Nanobody side chains at a helical site on a DUF507 family protein

The target was a DUF507 family protein from Actinomycetota, possibly a single domain of it. The site was mostly helical, with Val9, Tyr71, Pro72 and Trp75 offering nonpolar surface among charged residues.

Target sequence: MVDEIEEFVRRGKLWNKDDLNELIGRLEAEAEATDDPIPHQLSAPLRALLVRMRIGDVPNRLASDVEGIVYPRLWKVMEAARDGLPDAELRTRIEVFNRRLSRTFAQER

Starting nanobody, 114 residues: QVQLQESGGGLVQAGGSLRLSCAASGSISDINSMGWYRQAPGKQREFVAISREQWSNSAGSVKGRFTISRDNAKNTVYLQMNSLEPEDTAVYYCNVYANGRDYWGQGTQVTVSA

Numbering runs sequentially along each chain and follows no antibody scheme. All structures and binding effects described here were computed, and none was measured.

In the starting model, the binder's CDR1 and CDR3 met target Arg10 and Arg11, while CDR2 lay over the nonpolar surface. From the framework, Tyr37 hydrogen-bonded to target Glu6 and Phe47 rested against target Trp75. Each trial made swaps in the binder and was compared with the template, the best design up to that point.

Trial 1, Tyr97Asp in CDR3, was predicted to leave binding about unchanged. The tyrosine had rested against target Arg11, and the aspartate touched both Arg10 and Arg11. An acid might seem a natural partner for them, but no salt bridge appeared. The template kept Tyr97.

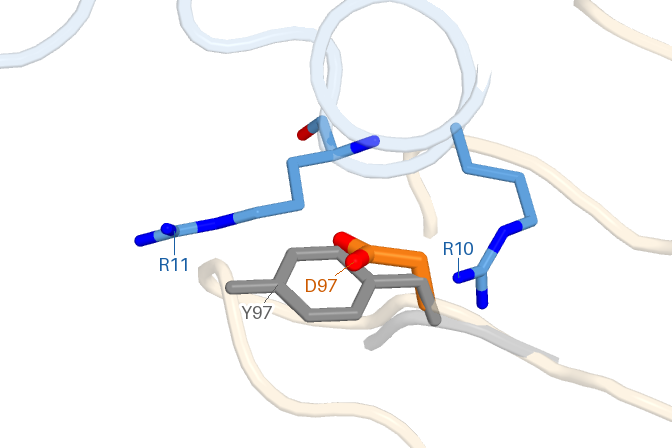
Tyr97Asp beside target Arg10 and Arg11, with the old side chain gray, the new one orange and target residues blue. In every panel, a dashed line is a polar contact in that particular model; only those that persist from model to model count as bonds in the text.

In trial 2, Arg52Glu/Trp55Ile in CDR2 was predicted to impair binding. Arg52 had hydrogen-bonded to the backbone of target Val9 and leaned on Tyr71, while Trp55 covered Val9, Pro72 and Trp75. The variant could not be placed reliably and was dropped. Glutamate cannot donate that bond and isoleucine offers less surface, so either swap may have cost it.

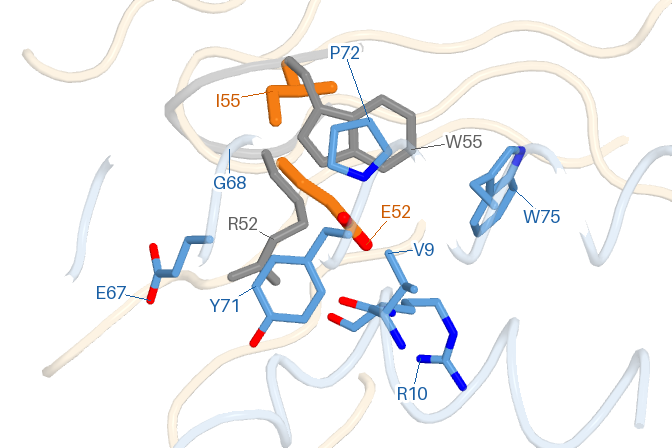
Arg52Glu/Trp55Ile laid onto the template's pose, near target Val9, Tyr71, Pro72 and Trp75.

Trial 3, Trp55Gly/Tyr97Trp, was predicted to bind more weakly and was discarded. Its position on the target was uncertain. Glycine left no side chain to cover target Val9, Pro72 and Trp75, a plausible cause, although the larger ring at the position facing Arg11 could also have contributed.

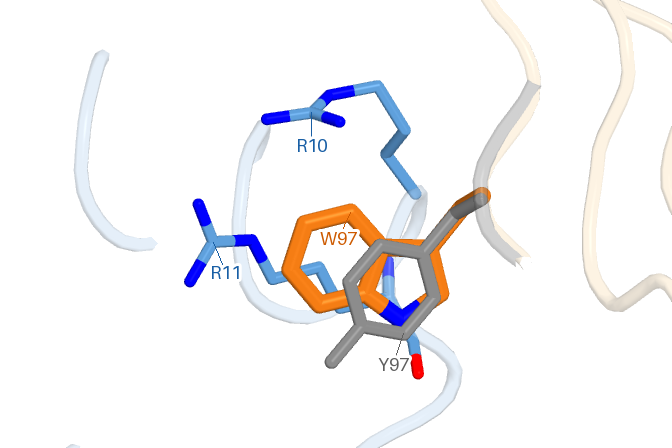
Tyr97Trp laid onto the template's pose, beside target Arg10 and Arg11.

For trial 4, Glu53Phe/Gln54Gly in CDR2, the prediction was weaker binding, so the template stood. Glu53 had made no consistent contact, and Gln54 only grazed target Ser64 and Gly68. Such sparse contacts did not explain why the variant lacked a dependable pose, though glycine may have loosened the loop.

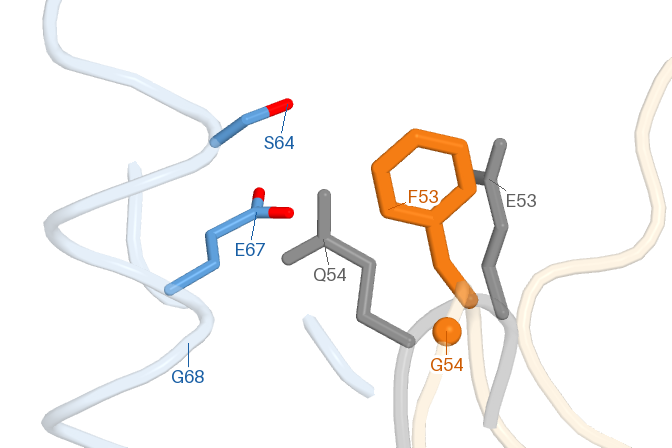
Glu53Phe/Gln54Gly near target Ser64, Glu67 and Gly68.

Trial 5 combined Arg52Trp/Tyr97Trp and was predicted to impair binding. Bulky rings replaced the flexible arginine beside target Val9 and Tyr71 and the tyrosine against Arg11, and no clear binding mode emerged. Crowding at either position was possible, and neither swap was kept.

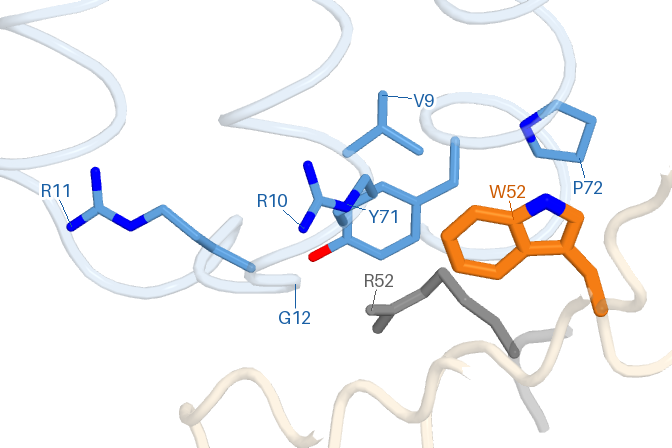
Arg52Trp among target Val9, Arg10, Gly12 and Tyr71.

With Arg52Tyr/Ser58Asp, trial 6 was predicted to bind more weakly, and the template was retained. No reliable pose was found. A rigid ring may have fitted poorly where Arg52 had reached target Val9 and Tyr71. Alternatively, an acid in place of Ser58, which had just brushed target Glu79, may have been repelled.

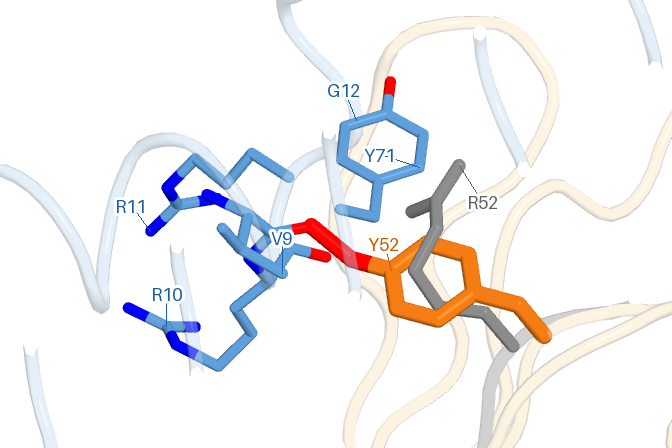
Arg52Tyr near target Val9, Arg10, Gly12 and Tyr71.

Trial 7, Asn32Thr/Asn95Ile, was predicted to bind more tightly and became the template. In CDR1, Thr32 lay against target Arg11 as the asparagine had. In CDR3, Ile95 exchanged a hydrogen bond to target Arg10 for packing against it. Arginine has a hydrocarbon stem and a flat face that can both accept nonpolar neighbors, which may explain the gain, but the swaps were not tested apart.

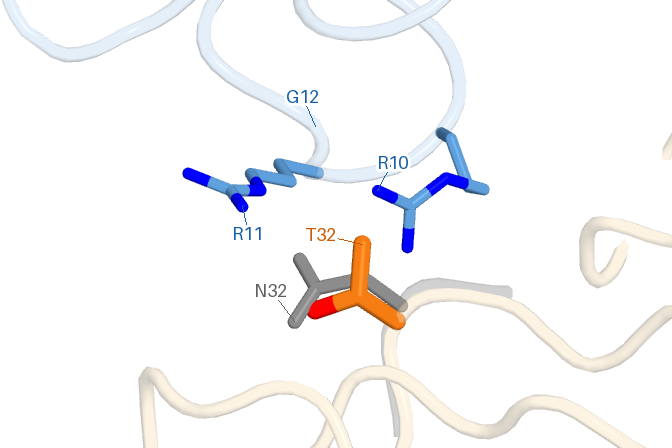
Asn32Thr beside target Arg10, Arg11 and Gly12.

In trial 8, Ser33Asp in CDR1 was predicted to impair binding severely. Ser33 had sat against target Arg10 and hydrogen-bonded to its backbone, whereas the variant had no trustworthy pose. The position probably needed a small hydroxyl more than a charge complementary to arginine. Ser33 stayed.

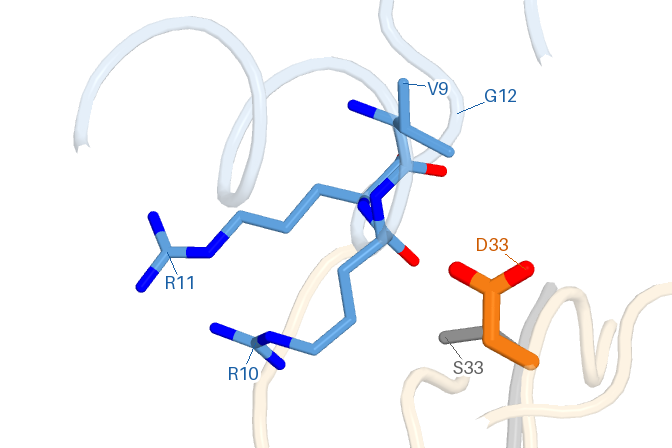
Ser33Asp laid onto the template's pose, near target Val9, Arg10, Arg11 and Gly12.

Trial 9, Ile95Glu/Tyr97Gln, was predicted to bind far more weakly and was set aside. The original side chains had packed against target Arg10 and Arg11, respectively, and their replacements gave no settled pose. Since aspartate had been tolerated at 97, suspicion fell more on the charge at 95, though this pairing could not establish that.

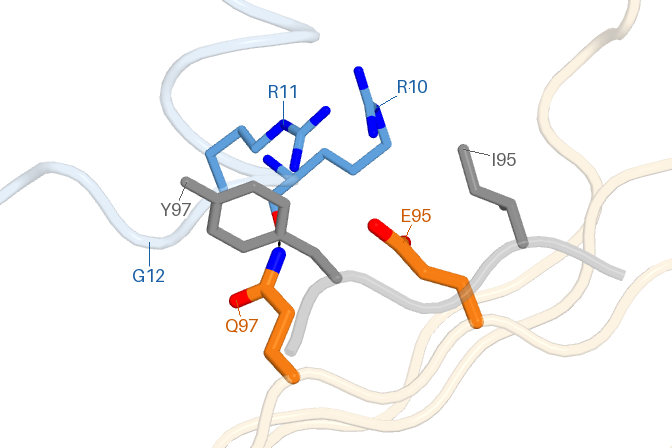
Ile95Glu/Tyr97Gln beside target Arg10, Arg11 and Gly12.

For trial 10, Ser58Lys/Asp102Trp, much weaker binding was predicted, and the template held. Asp102 in CDR3 had formed salt bridges with target Arg10 and Arg11, which tryptophan cannot do. Ser58 had only skimmed target Glu79, so the missing acid seemed the likelier reason that the variant could not be positioned with confidence.

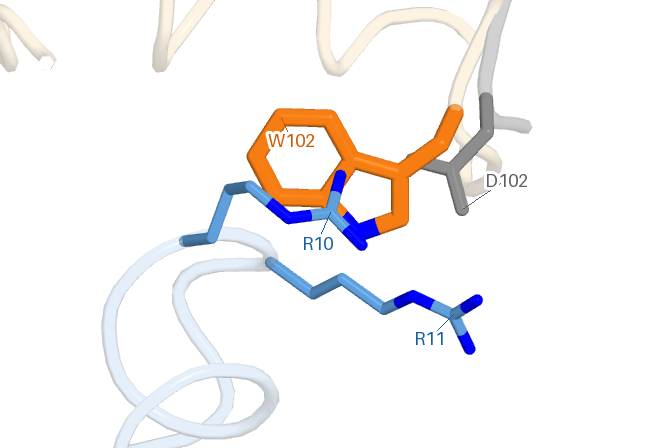
Asp102Trp laid onto the template's pose, beside target Arg10 and Arg11.

Trial 11, Arg52Met/Asn57Glu in CDR2, was predicted to improve binding, and both swaps entered the template. Met52 gave up the hydrogen bond to the target Val9 backbone but still packed against Val9 and Tyr71. Asn57 had touched target Trp75 and hydrogen-bonded to Glu79, whereas Glu57 put a like charge near that acid. The contacts alone did not explain the gain. Methionine may have helped by retaining a flexible reach without a positive charge near the target's arginines.

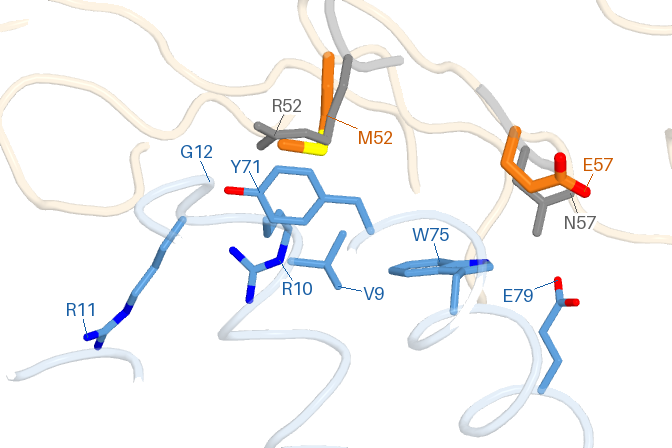
Arg52Met/Asn57Glu with target Val9, Arg10, Tyr71, Trp75 and Glu79.

In trial 12, Tyr97Phe/Asp102Arg was predicted to bind more weakly and was not adopted. Phe97 kept the tyrosine's contacts with target Arg10 and Arg11 and also reached Glu7. Position 102 traded its salt bridge with Arg10 for one with Glu7. Binder Tyr37 gained a hydrogen bond to Arg10, Phe47 packed against that arginine, and the binder's Gly100 backbone bonded to Arg11. These additions apparently did not make up for reversing the charge beside the arginines.

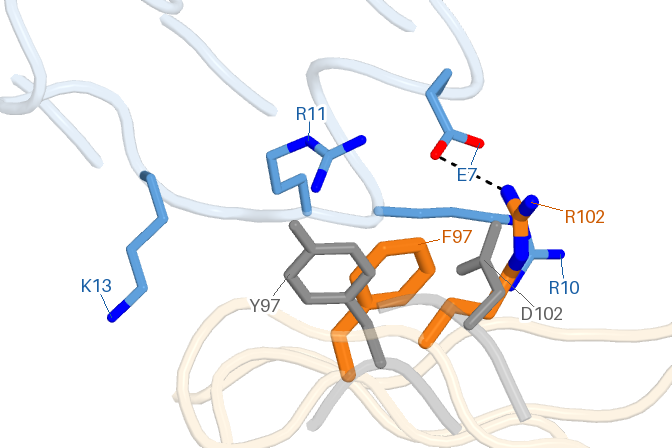
Tyr97Phe/Asp102Arg near target Glu7, Arg10, Arg11 and Lys13.

Trial 13, Asp30Gln/Ile50Pro, was predicted to impair binding greatly, leaving the template unchanged. Asp30 in CDR1 had formed a salt bridge with target Lys13, and Ile50 in CDR2 had packed against target Arg10. The variant had no credible pose. Losing the charge could have mattered, as could proline's tendency to disrupt a strand.

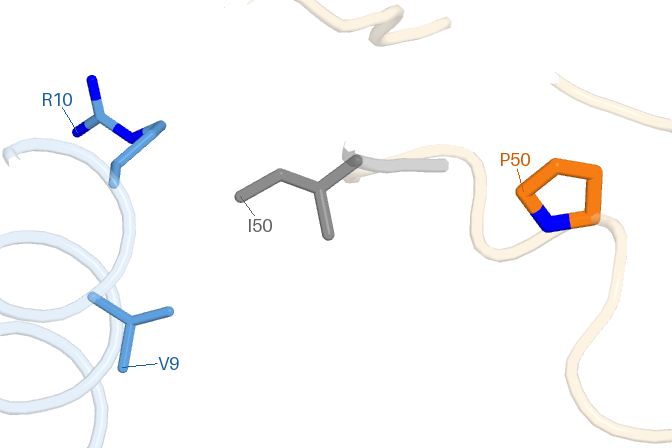
Ile50Pro laid onto the template's pose, near target Val9 and Arg10.

Trial 14, Ile95Leu, was predicted to bind more tightly and was carried forward. Both isomers packed against target Arg10, so the contacts did not distinguish them. Leucine branches farther from the backbone and may have fitted the arginine more closely.

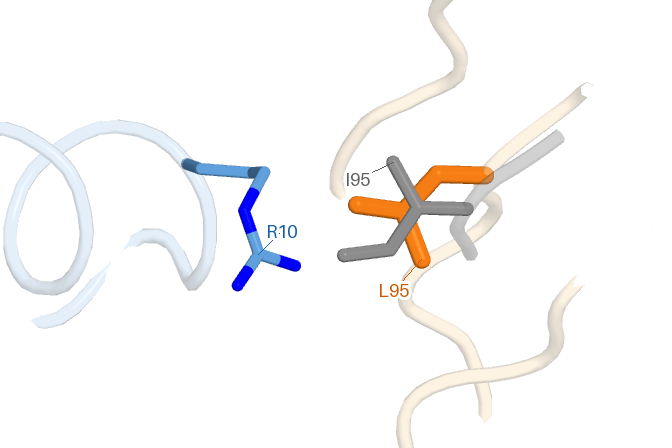
Ile95Leu beside target Arg10.

With Ser33Ala/Met52Leu, trial 15 was predicted to bind much more weakly, and both swaps were dropped. Alanine lacked the hydroxyl that had bonded to the target Arg10 backbone, and leucine was shorter and more branched than the methionine against Val9 and Tyr71. The pose was unresolved. The result agreed with a need for Ser33, but leucine may have shared the blame.

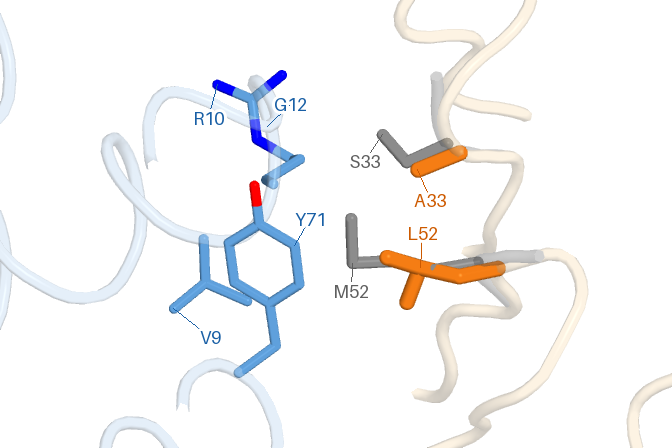
Ser33Ala/Met52Leu laid onto the template's pose, near target Val9, Arg10, Gly12 and Tyr71.

Trial 16, Trp55Phe, was predicted to improve binding greatly and became the template. Phenylalanine retained the tryptophan's contacts with target Val9, Pro72 and Trp75 and added Tyr71. Next to it, binder Gln54 now packed against target Glu67, Gly68 and Tyr71. The smaller ring probably let CDR2 settle closer while still covering the nonpolar patch.

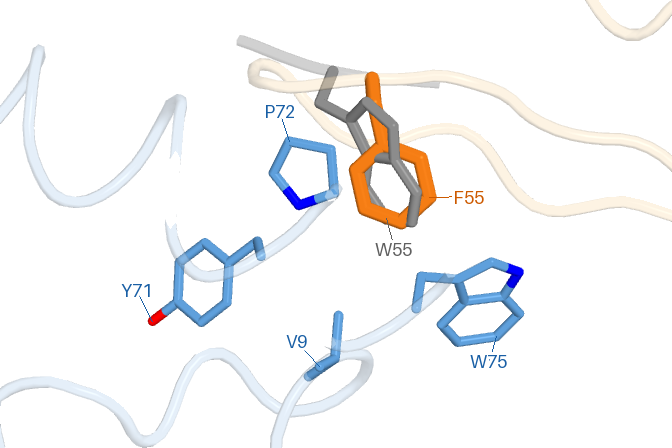
Trp55Phe among target Val9, Tyr71, Pro72 and Trp75.

In trial 17, Gln54Leu was predicted to bind far more weakly, so glutamine stayed. Gln54 had hydrogen-bonded to target Glu67 besides packing against Glu67, Gly68 and Tyr71. Leucine touched Ser64, Glu67 and Gly68 but lost both that bond and the Tyr71 contact, suggesting that this edge of the patch favored a polar tip.

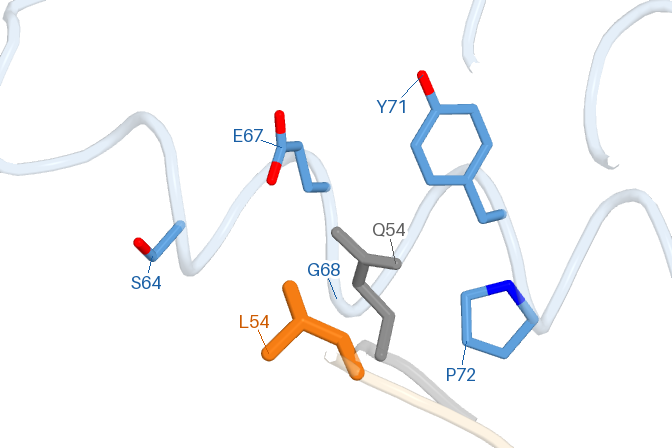
Gln54Leu near target Ser64, Glu67, Gly68, Tyr71 and Pro72.

Trial 18, Asp102Ser, was predicted to impair binding sharply and was rejected. Serine could not replace the salt bridges to target Arg10 and Arg11, and the variant had no dependable pose. Because this swap was made alone and added no bulk, it pointed to the negative charge as the missing feature.

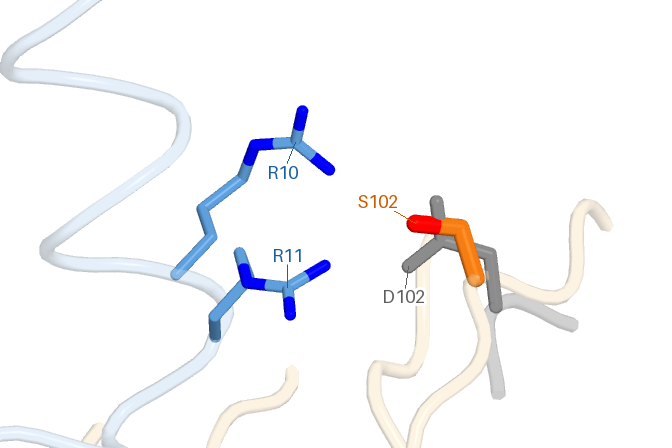
Asp102Ser beside target Arg10 and Arg11.

The best design was the template from trial 16, carrying Asn32Thr/Arg52Met/Trp55Phe/Asn57Glu/Asn95Leu. It was predicted to bind far more tightly than the starting nanobody, with a confidently modelled interface.

Final sequence: QVQLQESGGGLVQAGGSLRLSCAASGSISDITSMGWYRQAPGKQREFVAISMEQFSESAGSVKGRFTISRDNAKNTVYLQMNSLEPEDTAVYYCLVYANGRDYWGQGTQVTVSA

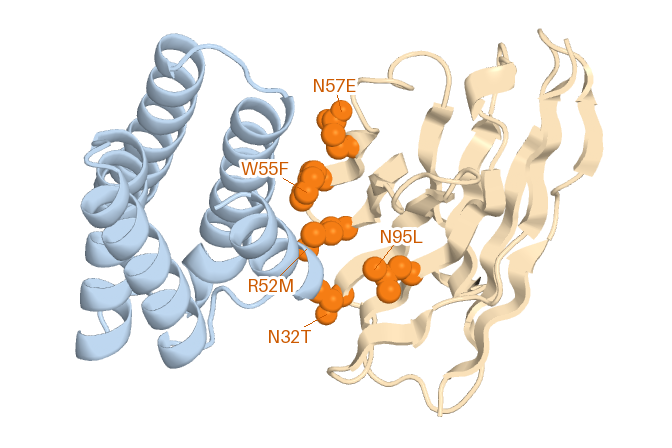
The whole final complex, with the target pale blue, the binder pale orange and side chains that differ from the start as orange spheres.

Around target Arg10 and Arg11, the predictions favored a mix of chemistries from the binder: an acid at 102 for salt bridges, serine at 33 for the backbone hydrogen bond, and a nonpolar side chain at 95, where leucine surpassed isoleucine. Position 97 tolerated either tyrosine or aspartate. Over target Val9, Tyr71, Pro72 and Trp75, they favored the compact aromatic ring of Phe55, flanked by flexible Met52 and by Gln54 with its bond to target Glu67. Binder Tyr37, Phe47 and Ile50 completed the interface, though none was tested alone, and Thr32, Met52 and Glu57 were supported only as parts of paired swaps.

The clearest changes to avoid, on these predictions, were removing the acid at 102, putting an acid at 33 and replacing Gln54 with leucine. Paired swaps also argued, less firmly, against rings at 52, nonaromatic residues at 55, glutamate at 95 and proline at 50.